# Tuning a minibinder against a HotDog domain

The target is a HotDog ACOT-type domain-containing protein from Sphingomonadales, possibly a single domain of it: MSGPVTATLVLPENANLHGGAFGGWIMGQGDIAAGIAGRRHAGPCVTKAVNELVFLAALRVGDVFMIEAEVEEERRTSFTLALSGVREDESGTREQVLTARFTMVCIDKDGRPRPLRGS

The starting binder has 69 residues: NNYLYINIDIEEVLKDPDFQEVYKEFKKIKKGDSKALQKLIEKVREKFKDKEKYQKFKMVLYMLEERGR

Structure prediction before any mutation:
């Protein structure tokens, strides 16, 4: 995967009164990025677990929140995505704000687990 | 400065009877109504004194909302 999976502008409705984005909203953006990266890697998938979710710095209104994903462990019907979230302020300065490991399960058209590689 | 370290088993949360009660209220919220979602999350915070349970429920609710449920 080259470049970020998603890039999202932090808006006032995503933040508290001090301008810091809600942690739940940040994790929701992570889940969207994981779904996109997972689909590109192995087709339709769902998030089974989120492990080692760490908020490293605050996201502020006006930041661009960019998420990258890297495939790690693969098993028969699941794989792990290592997510890294970065904020970019208006000056272009970047800072890591999120890391997490998403366990993704590949699914068939009926929503049941399937092998990563077809059969 | 680390703000939060959390591990979430999504299946475990979805099967939790307490979460299923919260989910009934979540279904009444129109998609994209962020203010209504935040009010529900505040009720969850007030109802469940267990910080870990509250955090997990909050995160799963945001996941469901962002996936367009």
């Amino acid at each position: 995967m080259s470049g970020p999976v998603t890039a999202t502008l932090v808006l006032p409705e995503n933040a508290n009164l001090h301008g810091g984005a809600f942690g739940g909203w940040i994790m929701g953006q992570g889940d969207i990025a994981a779904g996109i990266a997972g689909r590109r890697h192995a087709g339709p998938c769902v998030t089974k677990a989120v492990n080692e979710l760490v908020f490293l710095a605050a996201l502020r209104v006006g930041d661009v929140f960019m998420i990258e994903a890297e495939v790690e462990e693969e098993r028969r019907t699941s794989f792990t995505l290592a997510l890294s979230g970065v904020r970019e302020d208006e000056s272009g300065t970047r800072e890591q704000v999120l890391t997490a490991r998403f366990t993704m399960v590949c699914i068939d058209k009926d929503g049941r687990p399937r092998p990563l590689r077809g059969s | 400065n680390n703000y939060l370290y959390i591990n979430i088993d999504i299946e475990e949360v979805l099967k939790d009877p307490d979460f299923q009660e919260v989910y009934k209220e979540f279904k009444k919220i129109k998609k994209g109504d962020s203010k209504a979602l935040q009010k529900l999350i505040e009720k969850v915070r007030e109802k469940f004194k267990d910080k870990e349970k509250y955090q997990k429920f909050k995160m799963v609710l945001y996941m469901l909302e962002e996936r367009g449920r």

The site has two parts. A target strand running from Thr47 to Phe55 pairs, backbone to backbone, with the binder's strand around Ile6 and Ile8. Beside it, a target helix spanning Gly23 to Ile32 lies against the binder's fourth helix.

Nothing here is measured: all structures and outcomes come from computational prediction. Each mutant is built on the best binder so far, the incumbent, and compared with it.

## The paired strands and their flanks

The first mutant combines L4D, N7R and E11K, and predicted affinity decreases sharply. In the incumbent, Leu4 rests on target Phe55, Asn7 hydrogen-bonds to target Asn51 and the Glu52 backbone, and Glu11 grazes target Lys48. The mutant cannot be placed reliably. A charge beside an aromatic ring, lost hydrogen bonds or repulsion between lysines could each contribute.

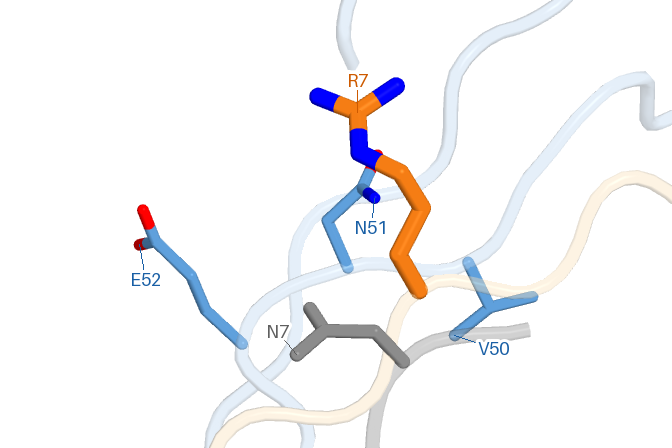
N7R near target Val50, Asn51 and Glu52, with the old side chain gray, the new one orange and target residues blue. Dashes in these pictures mark polar contacts in a single prediction; some don't hold up in repeat predictions, and the text doesn't count them.

With Y3E, I6L and M63I, predicted affinity is essentially unchanged. Binder Glu3 gives up the tyrosine's contact with target Phe55, while Leu6 lies against target Leu53 and adds a backbone hydrogen bond with Glu52. Binder Ile63 meets target Met27 and Asp31, as methionine does. Gains and losses may cancel, and the incumbent stays.

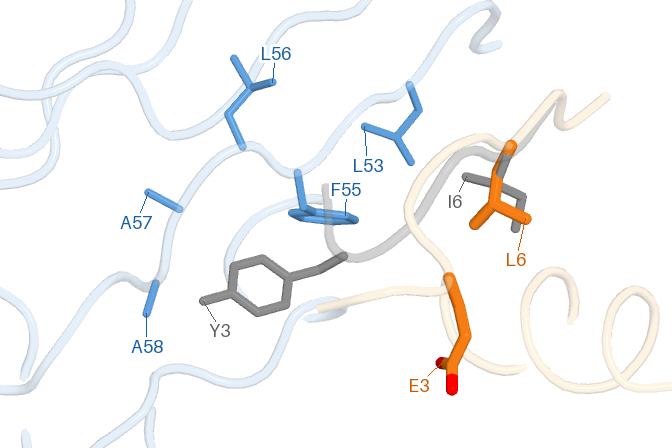
I6L and Y3E beside target Leu53, Phe55 and Leu56.

Y3F, I10L and M59A together decrease predicted affinity. No dependable binding mode emerges. The incumbent's Met59 reaches target Gly23, Gly24, Met27 and Phe55, bridging both parts of the site. Alanine could leave a hollow there, although the accompanying mutations prevent assigning blame.

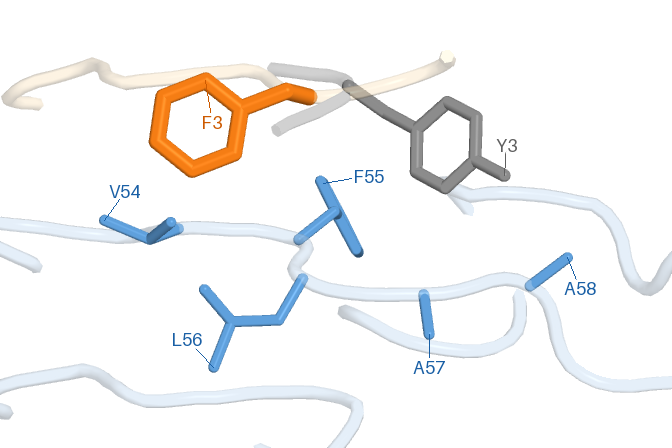
Y3F beside target Val54, Phe55 and Leu56.

Predicted affinity also decreases with I10Y alone. Binder Ile10 sits against target Thr47 and Lys48 and shares a backbone hydrogen bond with the latter. With tyrosine, the binder's placement becomes uncertain, suggesting that the ring is too bulky for this end of the pairing.

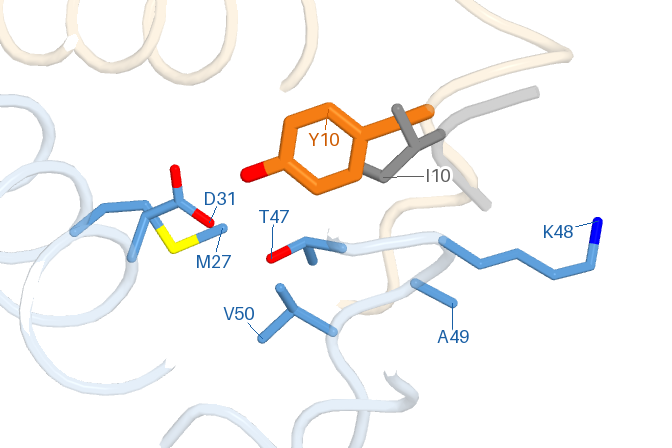
I10Y among target Met27, Asp31, Thr47 and Lys48.

The single mutation N7Y decreases predicted affinity. Binder Asn7 has a compact amide that can both donate and accept hydrogen bonds, which suits target Asn51 and the Glu52 backbone. Tyrosine probably cannot reproduce that geometry, and the mutant yields no trustworthy complex.

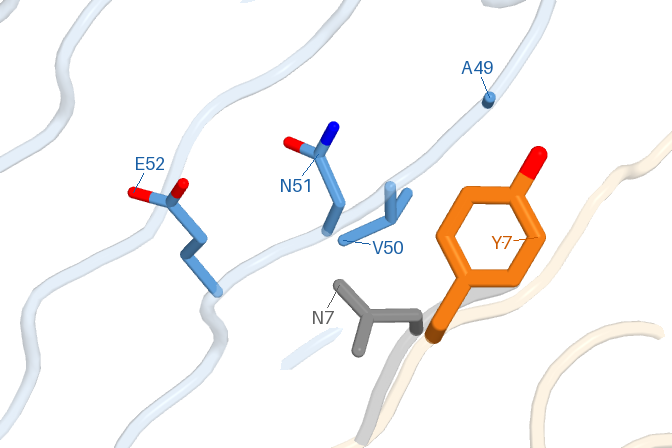
N7Y facing target Val50, Asn51 and Glu52.

## The helix face and the neighboring strand

K58E increases predicted affinity, and this mutant becomes the incumbent. Binder Lys58 has no lasting contact with the target, whereas Glu58 just reaches target Gly24. That glycine lies near the start of a helix, where exposed backbone amides often favor a negative charge. This may explain a gain that comes even as binder Leu4 loosens from target Phe55 and binder Met59 from target Gly24.

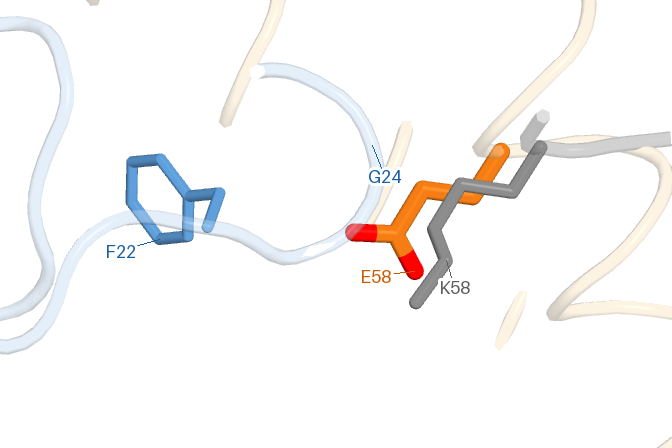
K58E near target Phe22 and Gly24.

Pairing L4Y with I6N brings a large decrease in predicted affinity. The incumbent's Leu4 only skims the target, but its Ile6 rests on target Leu53 and makes backbone hydrogen bonds with Glu52 and Leu53. The mutant has no well-defined placement. Asparagine, being polar and a poorer strand former, is a plausible cause, though it is not tested alone.

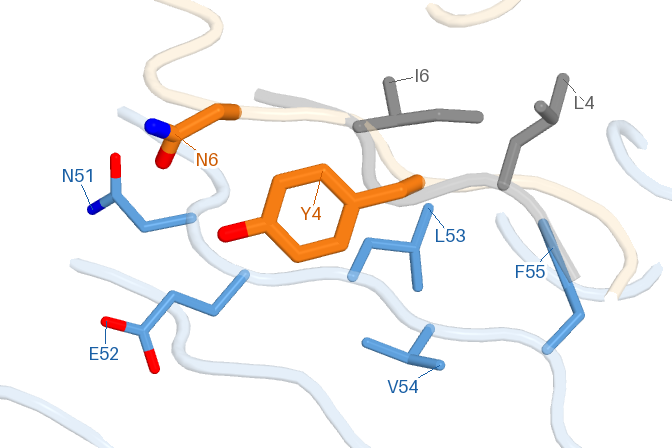
I6N and L4Y along target Asn51 to Phe55.

Next come Y5V, I10L and E66M, and predicted affinity increases. Binder Val5 keeps the contacts with target Glu52 and Val54, while Leu10 retains the backbone bond to target Lys48 and settles against Thr47. Binder Met66 trades glutamate's hydrogen bond with target Gln29 for contact with Trp25 and Ile32, still covering Gly28. Elsewhere, binder Ile6 reaches target Phe55. Broader nonpolar contact is a likely explanation, but the credit belongs to the set, and all three carry forward.

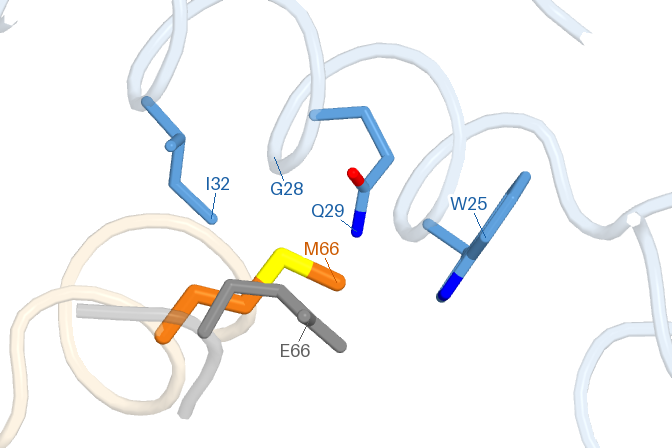
E66M among target Trp25, Gly28, Gln29 and Ile32.

L10N with M66Y decreases predicted affinity. Both add hydrogen bonds: binder Asn10 to the backbone of target Thr47, and binder Tyr66 to target Trp25. Binder Arg67 also gains contacts with target Ile32 and Cys45. However, leucine's packing against target Thr47 disappears. New hydrogen bonds may not repay the cost of taking polar groups out of water.

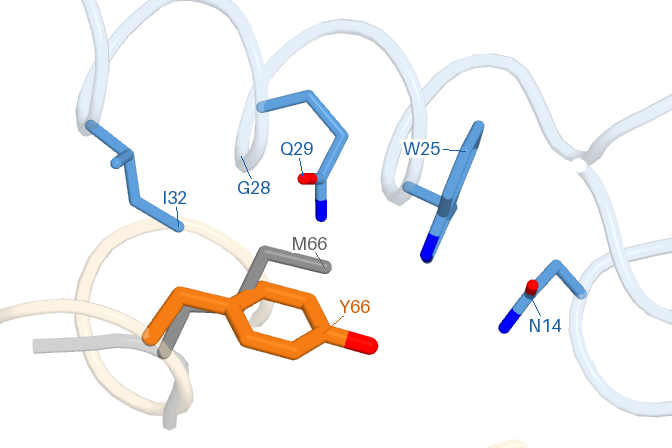
M66Y beside target Trp25, Gly28 and Ile32.

Predicted affinity holds steady with Y62V. Binder Val62 still covers target Gly24 and Trp25 and adds Ala21, while other contacts shift both ways: binder Ile8 gains target Met27, for example, and binder Gln38 loses target Phe22. The aromatic ring appears dispensable, but the incumbent keeps it.

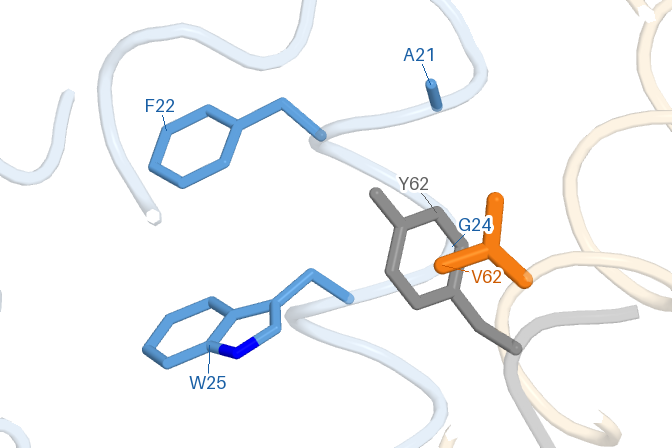
Y62V near target Ala21, Phe22, Gly24 and Trp25.

When E58D and R67H are combined, predicted affinity decreases steeply. Binder Asp58 brushes target Gly24 much as glutamate does. Binder His67 hydrogen-bonds to target Asp31 and touches Ile32, but arginine's salt bridge to Asp31 is gone. Histidine is shorter and mostly neutral, so the lost charge pair is the likelier cause, although a cost from shortening Glu58 cannot be excluded.

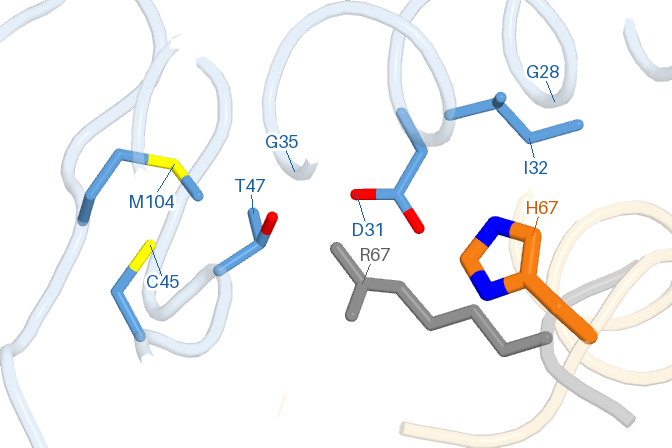
R67H near target Gly28, Asp31 and Ile32.

## The strand center and the N-terminal loop

The mutant carrying I8K, D9Y and R45I shows a large decrease in predicted affinity. In the incumbent, Ile8 pairs through its backbone with target Val50, Asp9 lightly meets target Lys48 and Ala49, and binder Arg45 has no persistent target contact. No credible complex forms in the prediction. Lysine may disturb the strand pairing, or the mutations may unsettle the binder's own fold.

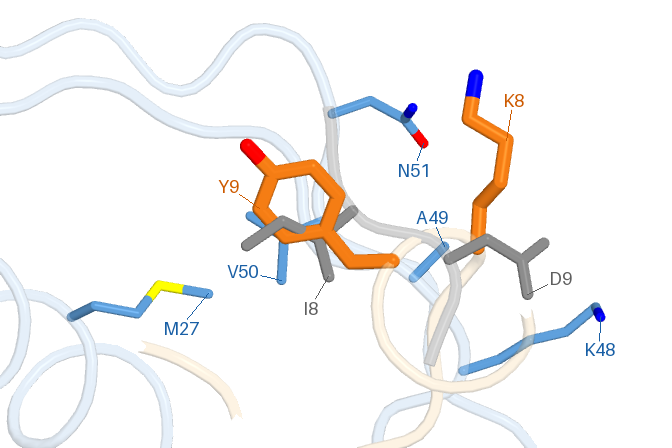
D9Y and I8K, overlaid on the incumbent's pose, near target Met27, Lys48 and Val50.

Y3L plus L4F leaves predicted affinity about level. Binder Leu3 touches target Val54 and Leu56 more lightly than tyrosine does, and binder Phe4 stays at the fringe of target Leu53 and Val54. This loop seems to accept different hydrophobic shapes. Neither mutation is kept.

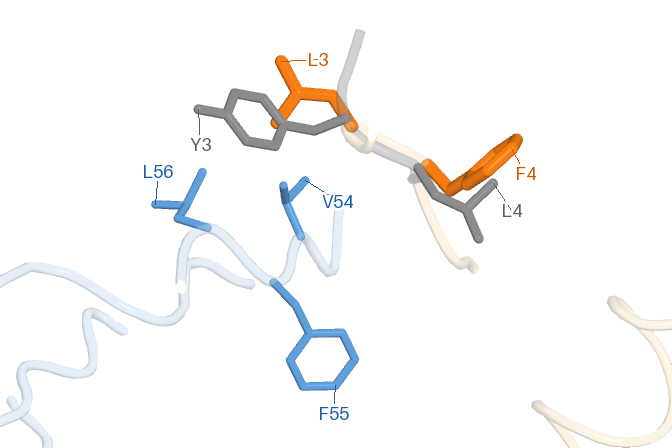
Y3L and L4F beside target Val54, Phe55 and Leu56.

With I8P, predicted affinity decreases greatly. Proline lacks a backbone amide hydrogen and fits poorly within a regular strand, so it probably breaks the pairing between binder position 8 and target Val50. Consistent with this, the binder's location is no longer clear.

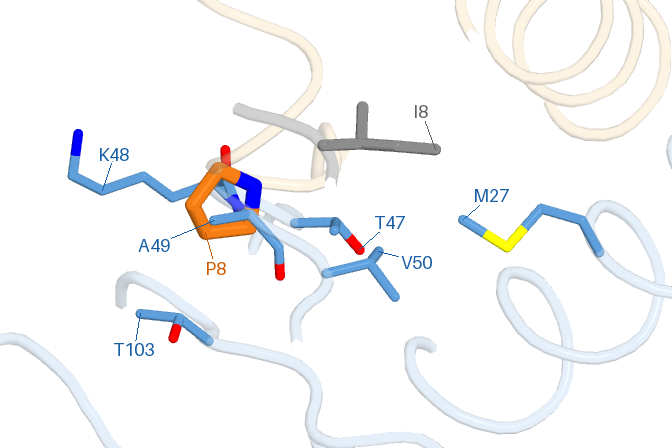
I8P, overlaid on the incumbent's pose, near target Lys48, Ala49 and Val50.

I8V together with D9G decreases predicted affinity. The contacts do not explain why: binder Val8 keeps the backbone bond with target Val50, and binder Gly9 still skims target Lys48 and Ala49. Glycine's flexibility, the lost negative charge or valine's smaller size might matter.

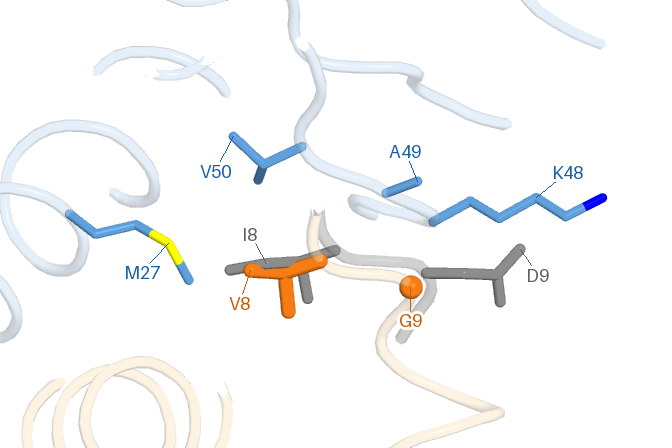
I8V and D9G facing target Met27, Lys48, Ala49 and Val50.

On its own, Y3F makes no appreciable difference to predicted affinity. The binder's ring keeps contact with target Leu56 and shifts from Val54 to Phe55. The hydroxyl appears to contribute little in this incumbent, which retains Tyr3.

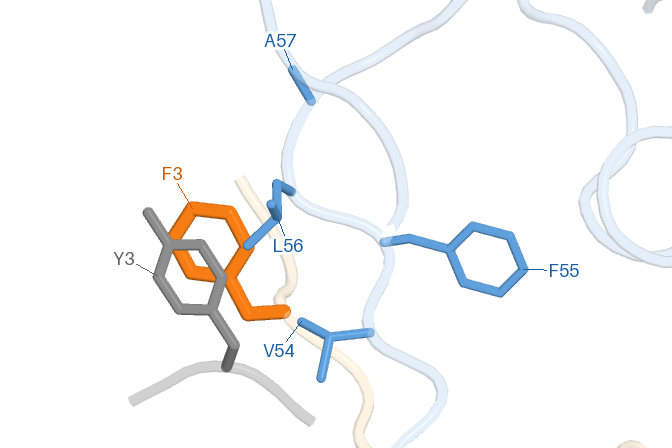
Y3F alongside target Val54 to Ala57.

Combining L4M and I6L increases predicted affinity substantially, and both are kept. Binder Met4 only grazes target Leu53. Binder Leu6 leaves target Phe55, stays against Leu53, and makes backbone bonds with both Glu52 and Leu53. Meanwhile, binder Tyr3 moves from target Val54 and Leu56 to Phe55 and Gly23, hydrogen-bonding to the glycine's backbone. The gain may come from this reseating of the loop. I6L brings no net benefit alongside Y3E and M63I, and neither mutation here is tested alone, so the pair shares the credit.

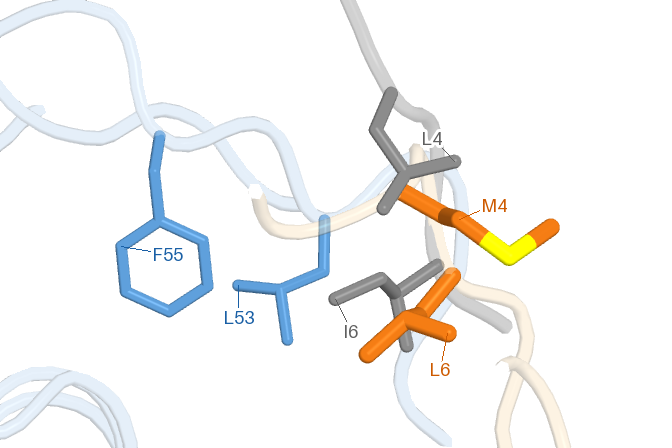
I6L and L4M beside target Leu53 and Phe55.

## The assembled interface

The best design carries L4M, Y5V, I6L, I10L, K58E and E66M. Its interface is modelled with confidence, and its predicted affinity is far above that of the starting binder.

Its sequence is: NNYMVLNIDLEEVLKDPDFQEVYKEFKKIKKGDSKALQKLIEKVREKFKDKEKYQKFEMVLYMLEMRGR

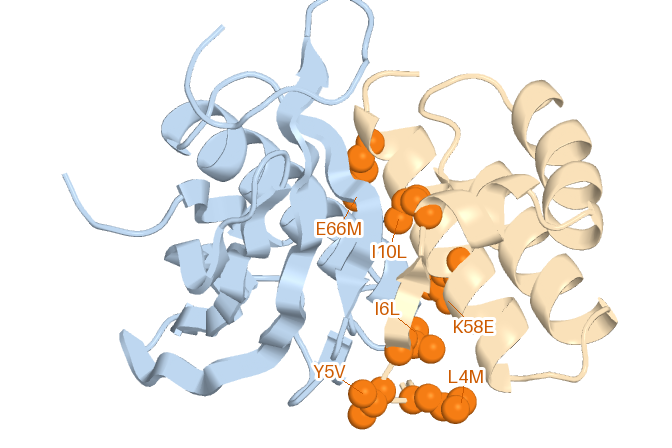
The whole final complex, with the target pale blue, the binder pale orange and side chains that differ from the start as orange spheres.

Along the target strand, the predictions favor intact backbone pairing through binder positions 6, 8 and 10, with aliphatic side chains: here leucine, isoleucine and leucine. Between them, binder Asn7 offers a small amide to target Asn51, and binder Asp9 forms a salt bridge with target Lys48 in the final model. The binder's loop at positions 3 to 5 accepts several hydrophobic residues, with Tyr3 able to link target Gly23 and Phe55.

Against the target helix, the favored design spreads flexible nonpolar side chains, Met59, Met63 and Met66, over a glycine-rich surface, while binder position 62 accepts tyrosine or valine. Charges flank this patch, with binder Glu58 hydrogen-bonding to the backbone of target Gly24 and binder Arg67 pairing with target Asp31.

The predictions argue most directly against proline at binder position 8 and tyrosine at 7 or 10. With less certainty, because the mutations come in groups, they also discourage polar or charged replacements at 4, 6, 8 and 10, removing Asp9, shrinking Met59, and giving up the positive charge at 67.